Engineer: How does a nanobody grip a site with so little side chain to hold? The target, a DUF4440 domain-containing protein, offers mostly small helix residues, a few hydrophobic strand residues and glycine-rich loops.

Target sequence: MKAKILGLFLLTMIVQSSYAQQPPTETIKTSTNKSPEQKEIINLSKQKWDWMADKNVDSLNVLFDDKCMFTHMGGTWGKTPELATIKSGGIWYKKAEVYSVSVNLFNNNNTAILLNDIDLVAVVGGREVTNPFMVTEVYIKENGKWKMAQLTFSHLMRSVKMKNHDSNNNTQ

Starting nanobody: QVQLVETGGGLVQPGGSLRLSCTASGFIFELFVMTWYRQAPGKQRELVAVIILSDGETNYTDSVRGRFTISRDNTKNMVYLQMNSLKPEDTAVYYCNVVPFGSWGQGTQVTVSS

Predicted structure:
Amino acid sequence: MKAKILGLFLLTMIVQSSYAQQPPTETIKTSTNKSPEQKEIINLSKQKWDWMADKNVDSLNVLFDDKCMFTHMGGTWGKTPELATIKSGGIWYKKAEVYSVSVNLFNNNNTAILLNDIDLVAVVGGREVTNPFMVTEVYIKENGKWKMAQLTFSHLMRSVKMKNHDSNNNTQ
Amino acid sequence: QVQLVETGGGLVQPGGSLRLSCTASGFIFELFVMTWYRQAPGKQRELVAVIILSDGETNYTDSVRGRFTISRDNTKNMVYLQMNSLKPEDTAVYYCNVVPFGSWGQGTQVTVSS
Repeated sequence: MKAKILGLFLLTMIVQSSYAQQPPTETIKTSTNKSPEQKEIINLSKQKWDWMADKNVDSLNVLFDDKCMFTHMGGTWGKTPELATIKSGGIWYKKAEVYSVSVNLFNNNNTAILLNDIDLVAVVGGREVTNPFMVTEVYIKENGKWKMAQLTFSHLMRSVKMKNHDSNNNTQ
Repeated sequence: QVQLVETGGGLVQPGGSLRLSCTASGFIFELFVMTWYRQAPGKQRELVAVIILSDGETNYTDSVRGRFTISRDNTKNMVYLQMNSLKPEDTAVYYCNVVPFGSWGQGTQVTVSS
């Protein structure tokens, strides 16, 4: 596990953008002040991006709530079409480079809203594109287990930050 | 521009059958996932069936499993919904859609009444 200096990594992942009026949820706190629930959600989100890149629909099926919705620039759909699309590669979330993450807990720590600022390399209908997003992930705890209930991509106006990736991709 | 056109709806008796068709244009058909949805009066639009166009794998909502069959003909850019053993609760406007395109057409009306 690479997490022996976990606190240092968490501090470097707090990024404020020019249009973000994010509350400084972790700006005053060190990374060691994150609750166990916040750490668990951060890990689930990281695993989710890895599973999406690997097209691991079995693991995603366990993570995604049956009512989970997925909002993209081109549309909104539910869990079954999303898993089918990942499996087939109709949308391949090839790589998410995460620059910052924040987690807010609600409802007696049974609801979590995670925001991650990412550059996403995706293959959509066989075409590779790279876009900057703020991604909202909503998690709910059901029967002691966290399930993701919403994934929403909000396209950012910033340029792609990903190193050694000078894409001519349309940010649309 | 992606276009999806639904046809084949109509009035049918309970226990009857209908076959819906979805004609697709404006994209490389085989790369995507096609869906059928339906919306009954006063209800939210609901998923009915899903097909992965590349390998033909399907999935269905529980209320139609065993009665409805989604299929495709990639050479004609068509997806079908065969609806057997129709019930009055199947009455709805039926829509096809393709992931990731979110536009909805007019759909095709299916009415099952005694």

Analyst: Initially, binder V33, T35, L47, V50 and I52 cover the target helix from T80 to S88, while CDR3 reaches target W77 and I91. Numbering is sequential along each chain, not an antibody scheme. All structures and binding effects here are computed, not measured.

Engineer: Consider N59->D with F101->D. Binder N59 in CDR2 rests on target T80, and F101 in CDR3 grazes target G74. Does the pair raise, lower or preserve predicted binding?

Analyst: It lowers it sharply, so the start remains our reference, the best design so far. The mutant finds no reliable placement. Carboxylates may be costly to bury against these uncharged residues, though neither swap is isolated.

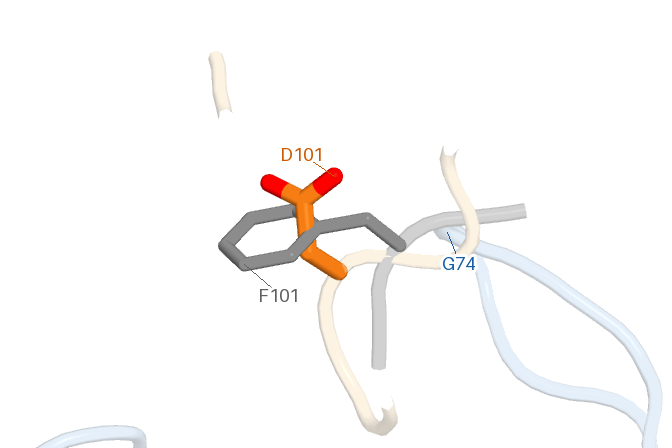
F101->D near target G74, overlaid on the earlier pose, with the old side chain gray, the new one orange and target residues blue. Only one of the repeated predictions is pictured each time, with dashes for its possible hydrogen bonds; only those that persist from model to model count as bonds in the text.

Engineer: Should I expect L53->I with S54->G to boost binding? Neither CDR2 residue touches the target consistently.

Analyst: Yes, a boost is predicted, and this becomes the reference. Both positions still lack steady contact, but CDR1 changes: binder F29 meets target G125 and G126, and L31 trades G125 for a backbone hydrogen bond to target S88. Binder G102 loses its bond to target G74. The benefit seems indirect, perhaps through loop shape.

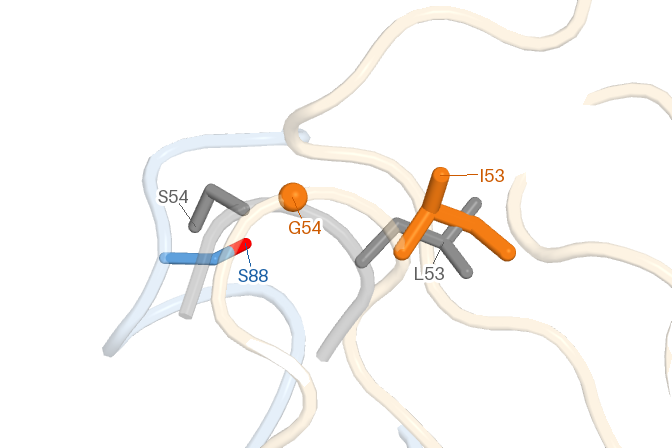
L53->I and S54->G, shown with target S88.

Engineer: Binder F32 in CDR1 contacts target G125, and V99 in CDR3 sits against target W77 and T85. Does F32->N with V99->W help or hurt?

Analyst: It hurts badly in the prediction, leaving no convincing bound arrangement. Tryptophan may crowd the space beside W77, while asparagine gives up aromatic surface. Either could be responsible.

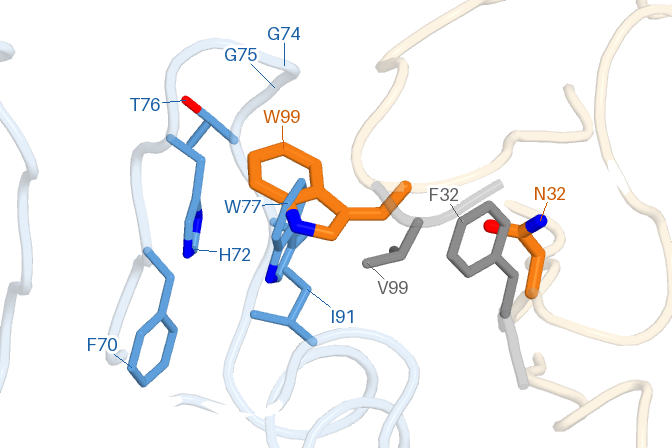
V99->W and F32->N overlaid on the earlier pose, with target residues including G74, W77 and I91.

Engineer: Binder I52 in CDR2 lies on target A84 and S88. Does I52->T do anything to predicted binding at all?

Analyst: Yes, it weakens it greatly, and no dependable complex emerges. Threonine keeps the branching but is shorter and polar, which suggests this part of the helix needs a fuller nonpolar cover.

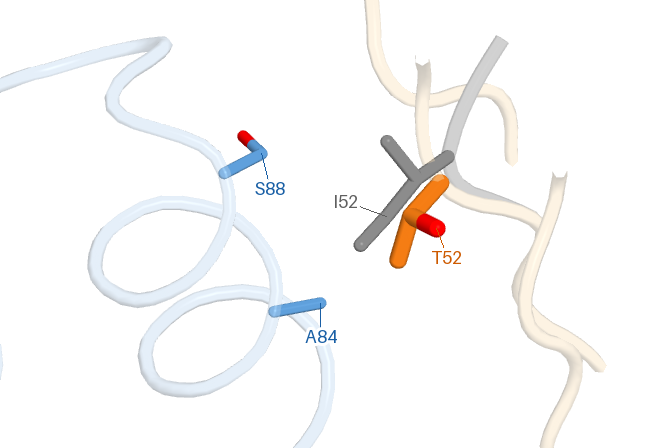
I52->T overlaid on the earlier pose, beside target A84 and S88.

Engineer: What consequence does I52->E have, at that same contact with target A84 and S88?

Analyst: Predicted binding becomes much weaker, again without a settled placement. Glutamate has length, but probably pays to shed water beside an alanine methyl group that cannot compensate its charge.

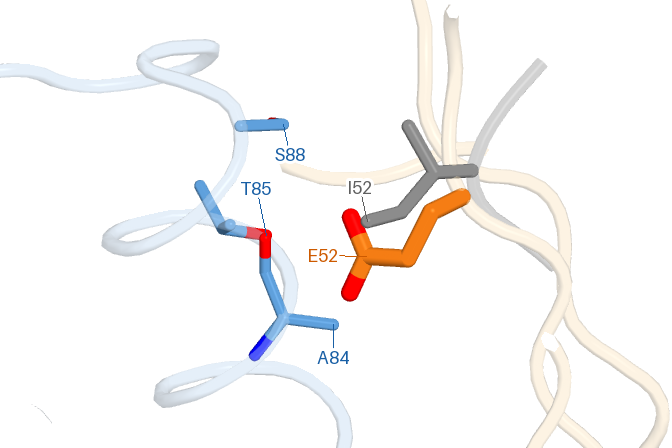
I52->E overlaid on the earlier pose, with target A84, T85 and S88.

Engineer: Evaluate the effect of N59->F with V99->I. Binder N59 touches target T80, and V99 touches target W77 and T85.

Analyst: Predicted affinity increases, and both swaps join the reference. F59 keeps T80, while I99 keeps its partners and adds target P81. Binder P100 gains target V124, although binder F29, F32 and V50 lose their packing with G126, G125 and T80, respectively. Extra nonpolar surface plausibly fits the helix better, but the credit cannot be divided.

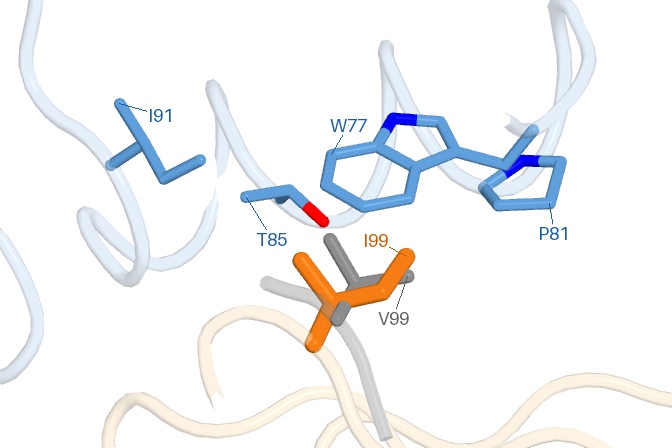
V99->I with target W77, P81, T85 and I91, the old binder overlaid on the new pose.

Engineer: Consider V50->P in CDR2, where valine now only brushes target T80, P81 and A84. Does modelled binding rise, fall or hold?

Analyst: It falls steeply. P50 contacts T80, binder F32 gains target G90 and G125, and E57 gains target K87. However, binder I52 loses A84, and P100 and F101 lose target V124. Proline restricts the backbone and lacks an amide hydrogen, so it may distort the strand supporting the binding face.

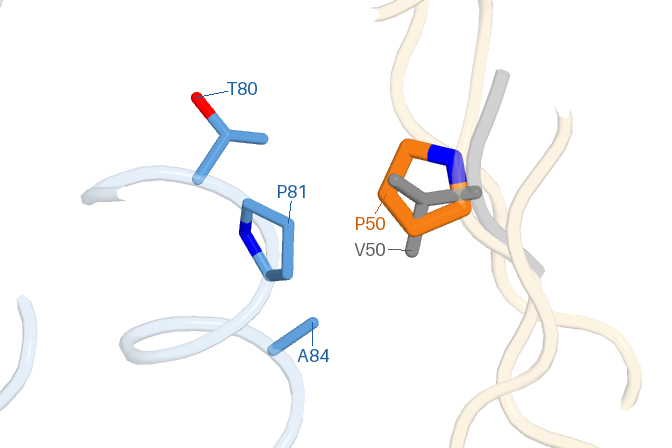
V50->P with target T80, P81 and A84.

Engineer: Binder I99 nestles against target W77, P81 and T85. Should I expect I99->M to boost binding?

Analyst: No, expect a decline. Methionine keeps those partners, while binder P100 gains target G90 and binder T35 loses P81. The contacts explain little here, but a branched, less flexible side chain may fit better.

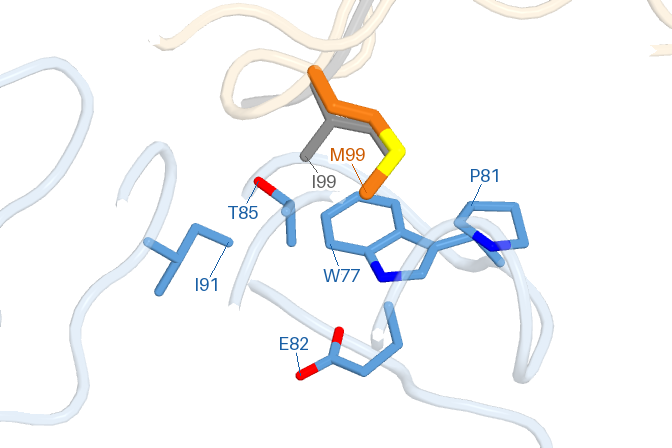
I99->M with target W77, P81, E82, T85 and I91.

Engineer: Binder V33 in CDR1 meets target A84 and T85, and F101 now lies against target V124 and G125. Does V33->F with F101->L help or hurt?

Analyst: It is predicted to hurt severely, with no trustworthy docking. A ring at 33 may be too bulky against the helix, and leucine may cover the target loop less well. Their effects cannot be separated.

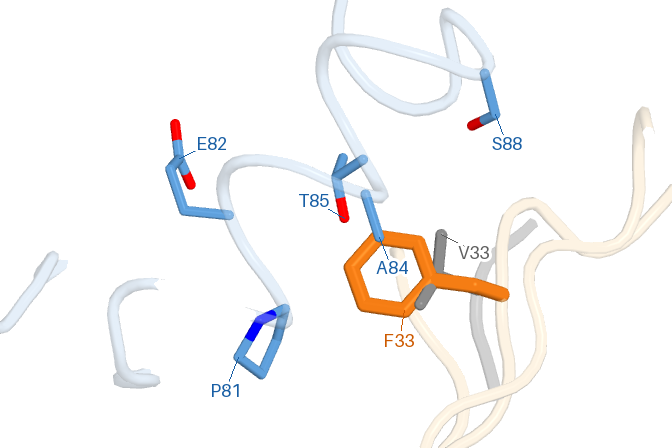
V33->F overlaid on the earlier pose, with target residues including A84 and T85.

Engineer: Binder T35 in CDR1 touches target P81, and I52 covers target A84 and S88. Does T35->K with I52->K do anything to binding?

Analyst: Yes, predicted binding weakens drastically, and the mutant has no clear placement. Both swaps put long, charged chains where compact ones meet the helix, and nearby target K87 might add repulsion.

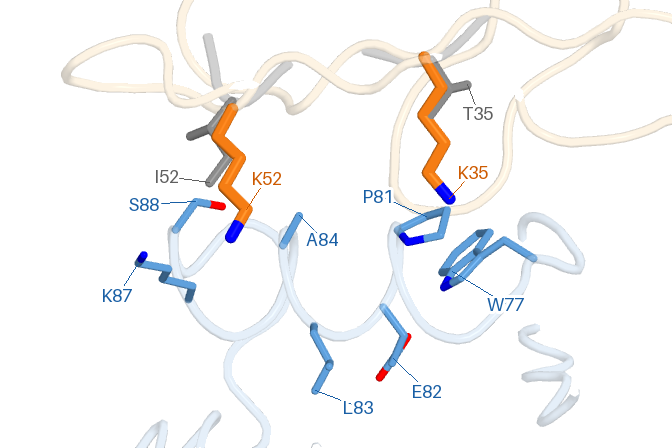
I52->K and T35->K overlaid on the earlier pose, with target residues including P81, A84, K87 and S88.

Engineer: Binder L31 in CDR1 has a backbone hydrogen bond to target S88 and touches G89. P100 in CDR3 rests on target I91 and V124. What consequence does L31->I with P100->S have?

Analyst: Modelled binding becomes much weaker. I31 contacts target G125 instead, and S100 only skims target G90 and I91. Binder T35 loses target P81, and F101 loses V124. Removing proline may loosen CDR3, though the altered branching at 31 could also matter.

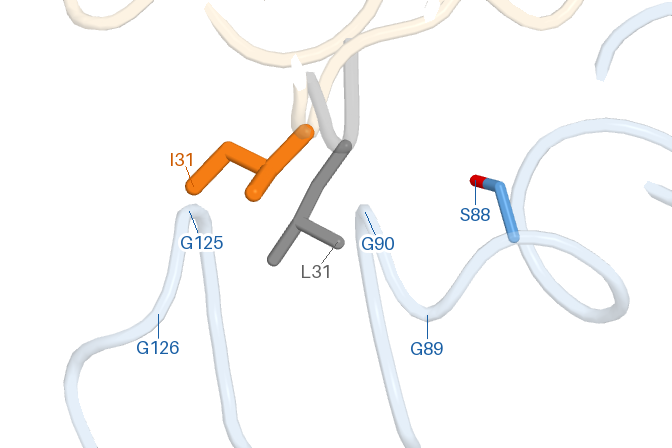
L31->I with target S88, G89, G90, G125 and G126.

Engineer: Evaluate V33->R, replacing the binder valine that sits on target A84 and T85.

Analyst: Computed affinity decreases greatly, and no credible complex forms. Arginine probably finds too little room against the helix, and burying its charge would add to the cost.

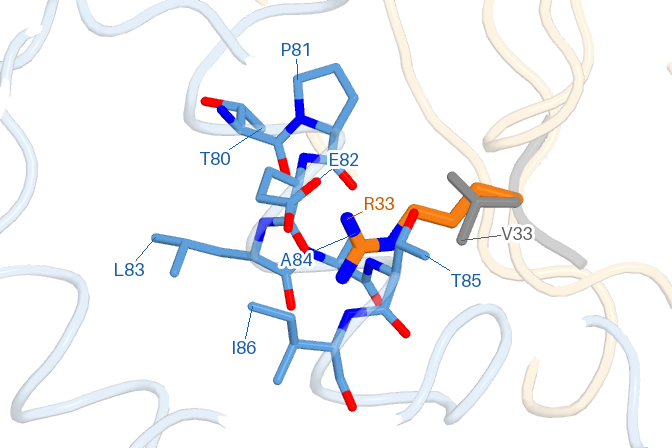
V33->R overlaid on the earlier pose, along target T80 through I86.

Engineer: Consider I52->V with F101->L. Binder I52 contacts target A84 and S88, and F101 contacts target V124 and G125. Is predicted binding raised, lowered or preserved?

Analyst: Lowered, by a lot. V52 keeps S88 but loses A84, and L101 leaves its partners and merely grazes target G74. Binder F32 regains G125. Both swaps stay hydrophobic, so reach and shape seem to matter at one or both positions.

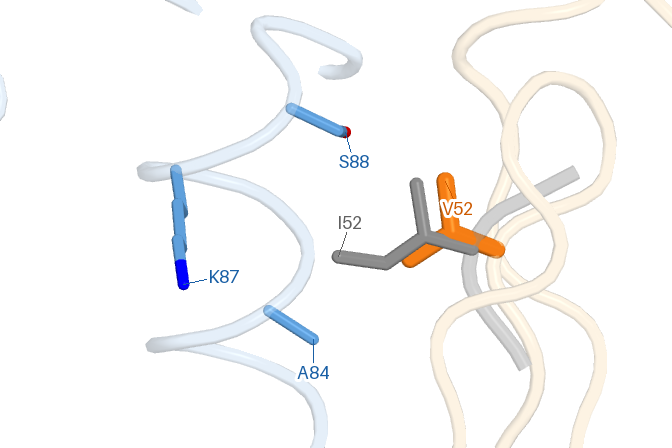
I52->V with target A84, K87 and S88.

Engineer: In CDR3, P100 leans on target I91 and V124, and G102 lightly touches target G74. Should I expect P100->S with G102->A to boost binding?

Analyst: No, expect a large decline. S100 hydrogen-bonds to the backbone of target G90, and A102 contacts G74 with a bond between backbones. Binder L31 and F32 gain target G125, but L31 loses target S88 and G89, and T35 loses target P81. The new hydrogen bonds apparently cannot repay those losses. Both mutants containing S100 fare poorly, which points to proline's value without isolating it.

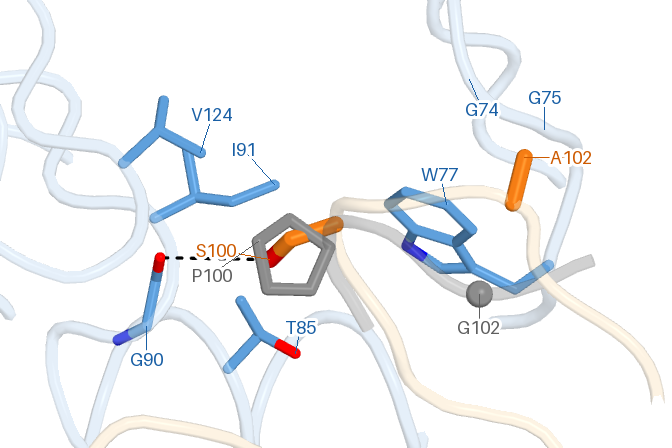
P100->S and G102->A with target residues including G74, G90, I91 and V124.

Engineer: Does L31->M help or hurt? The binder leucine touches target G89 and has that backbone bond to S88.

Analyst: It helps in the prediction, and becomes the reference. M31 keeps both interactions, adds packing against target G90 and G125, and forms a backbone-to-backbone hydrogen bond with G90. Binder P100 trades target I91 for G90. The flexible, unbranched chain probably settles between the glycine loops, letting the backbones approach.

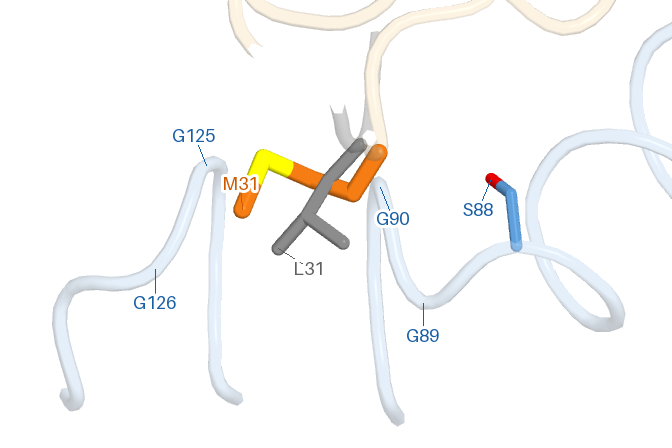
L31->M with target S88, G89, G90, G125 and G126.

Engineer: Binder F59 covers target T80, and F101 covers target V124 and G125. What consequence does F59->D with F101->P have?

Analyst: Predicted binding becomes far weaker, with no well-defined complex. Lost aromatic surface, a charge beside T80 or a constrained CDR3 backbone could each contribute.

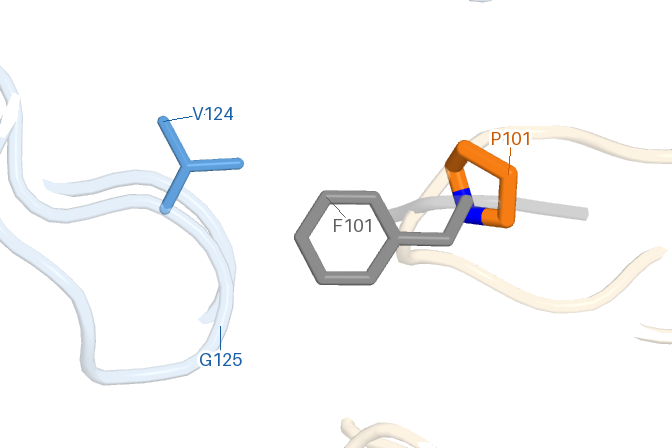
F101->P overlaid on the earlier pose, beside target V124 and G125.

Engineer: Evaluate V33->N, at the binder's contact with target A84 and T85.

Analyst: Expected affinity decreases sharply, and the placement is unresolved. Asparagine is close to valine in size, so bulk alone is unlikely to explain this position. It seems to need a side chain both compact and nonpolar.

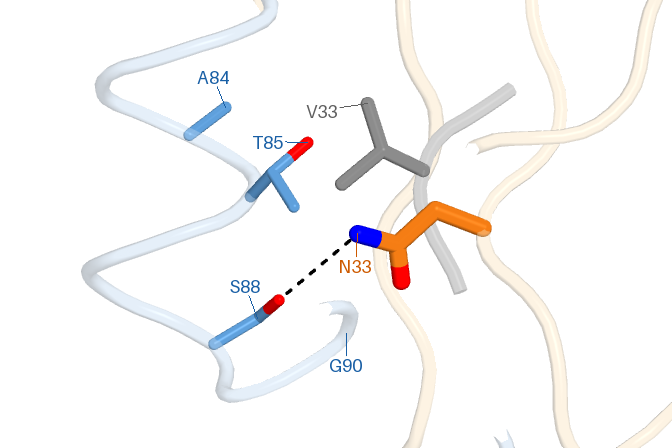
V33->N overlaid on the earlier pose, with target A84, T85, S88 and G90.

Engineer: Which design comes out best overall?

Analyst: The one carrying L53->I, S54->G, N59->F, V99->I and L31->M. Its predicted binding is far better than the start's, and its interface is modelled with confidence.

Final nanobody: QVQLVETGGGLVQPGGSLRLSCTASGFIFEMFVMTWYRQAPGKQRELVAVIIIGDGETFYTDSVRGRFTISRDNTKNMVYLQMNSLKPEDTAVYYCNVIPFGSWGQGTQVTVSS

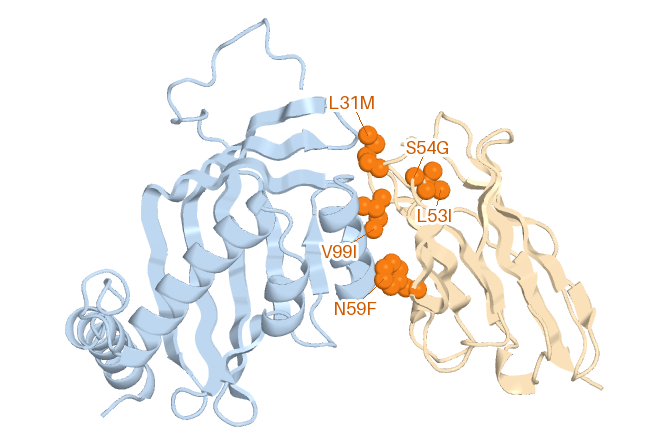
The whole final complex, with the target pale blue, the binder pale orange and side chains that differ from the start as orange spheres.

Engineer: What does this target want from a binder?

Analyst: The predictions favor closely fitted nonpolar side chains along the helix: compact V33 on target A84 and T85, I52 spanning target A84 and S88, and branched I99 against target W77 and T85. Binder T35, L47 and F59 cover target T80 and P81, while E57 forms a salt bridge with target K87.

At the glycine loops, they favor flexible M31 with its backbone hydrogen bonds, and binder P100 and F101 against target V124. The evidence for F59, P100, F101 and the I53 and G54 pair comes only from combined swaps, so it is less certain.

They argue against polar or charged residues at binder positions 33 and 52, proline at 50 and methionine at 99. More tentatively, they disfavor large rings at 33 or 99, and giving up fitted nonpolar contacts for extra hydrogen bonds.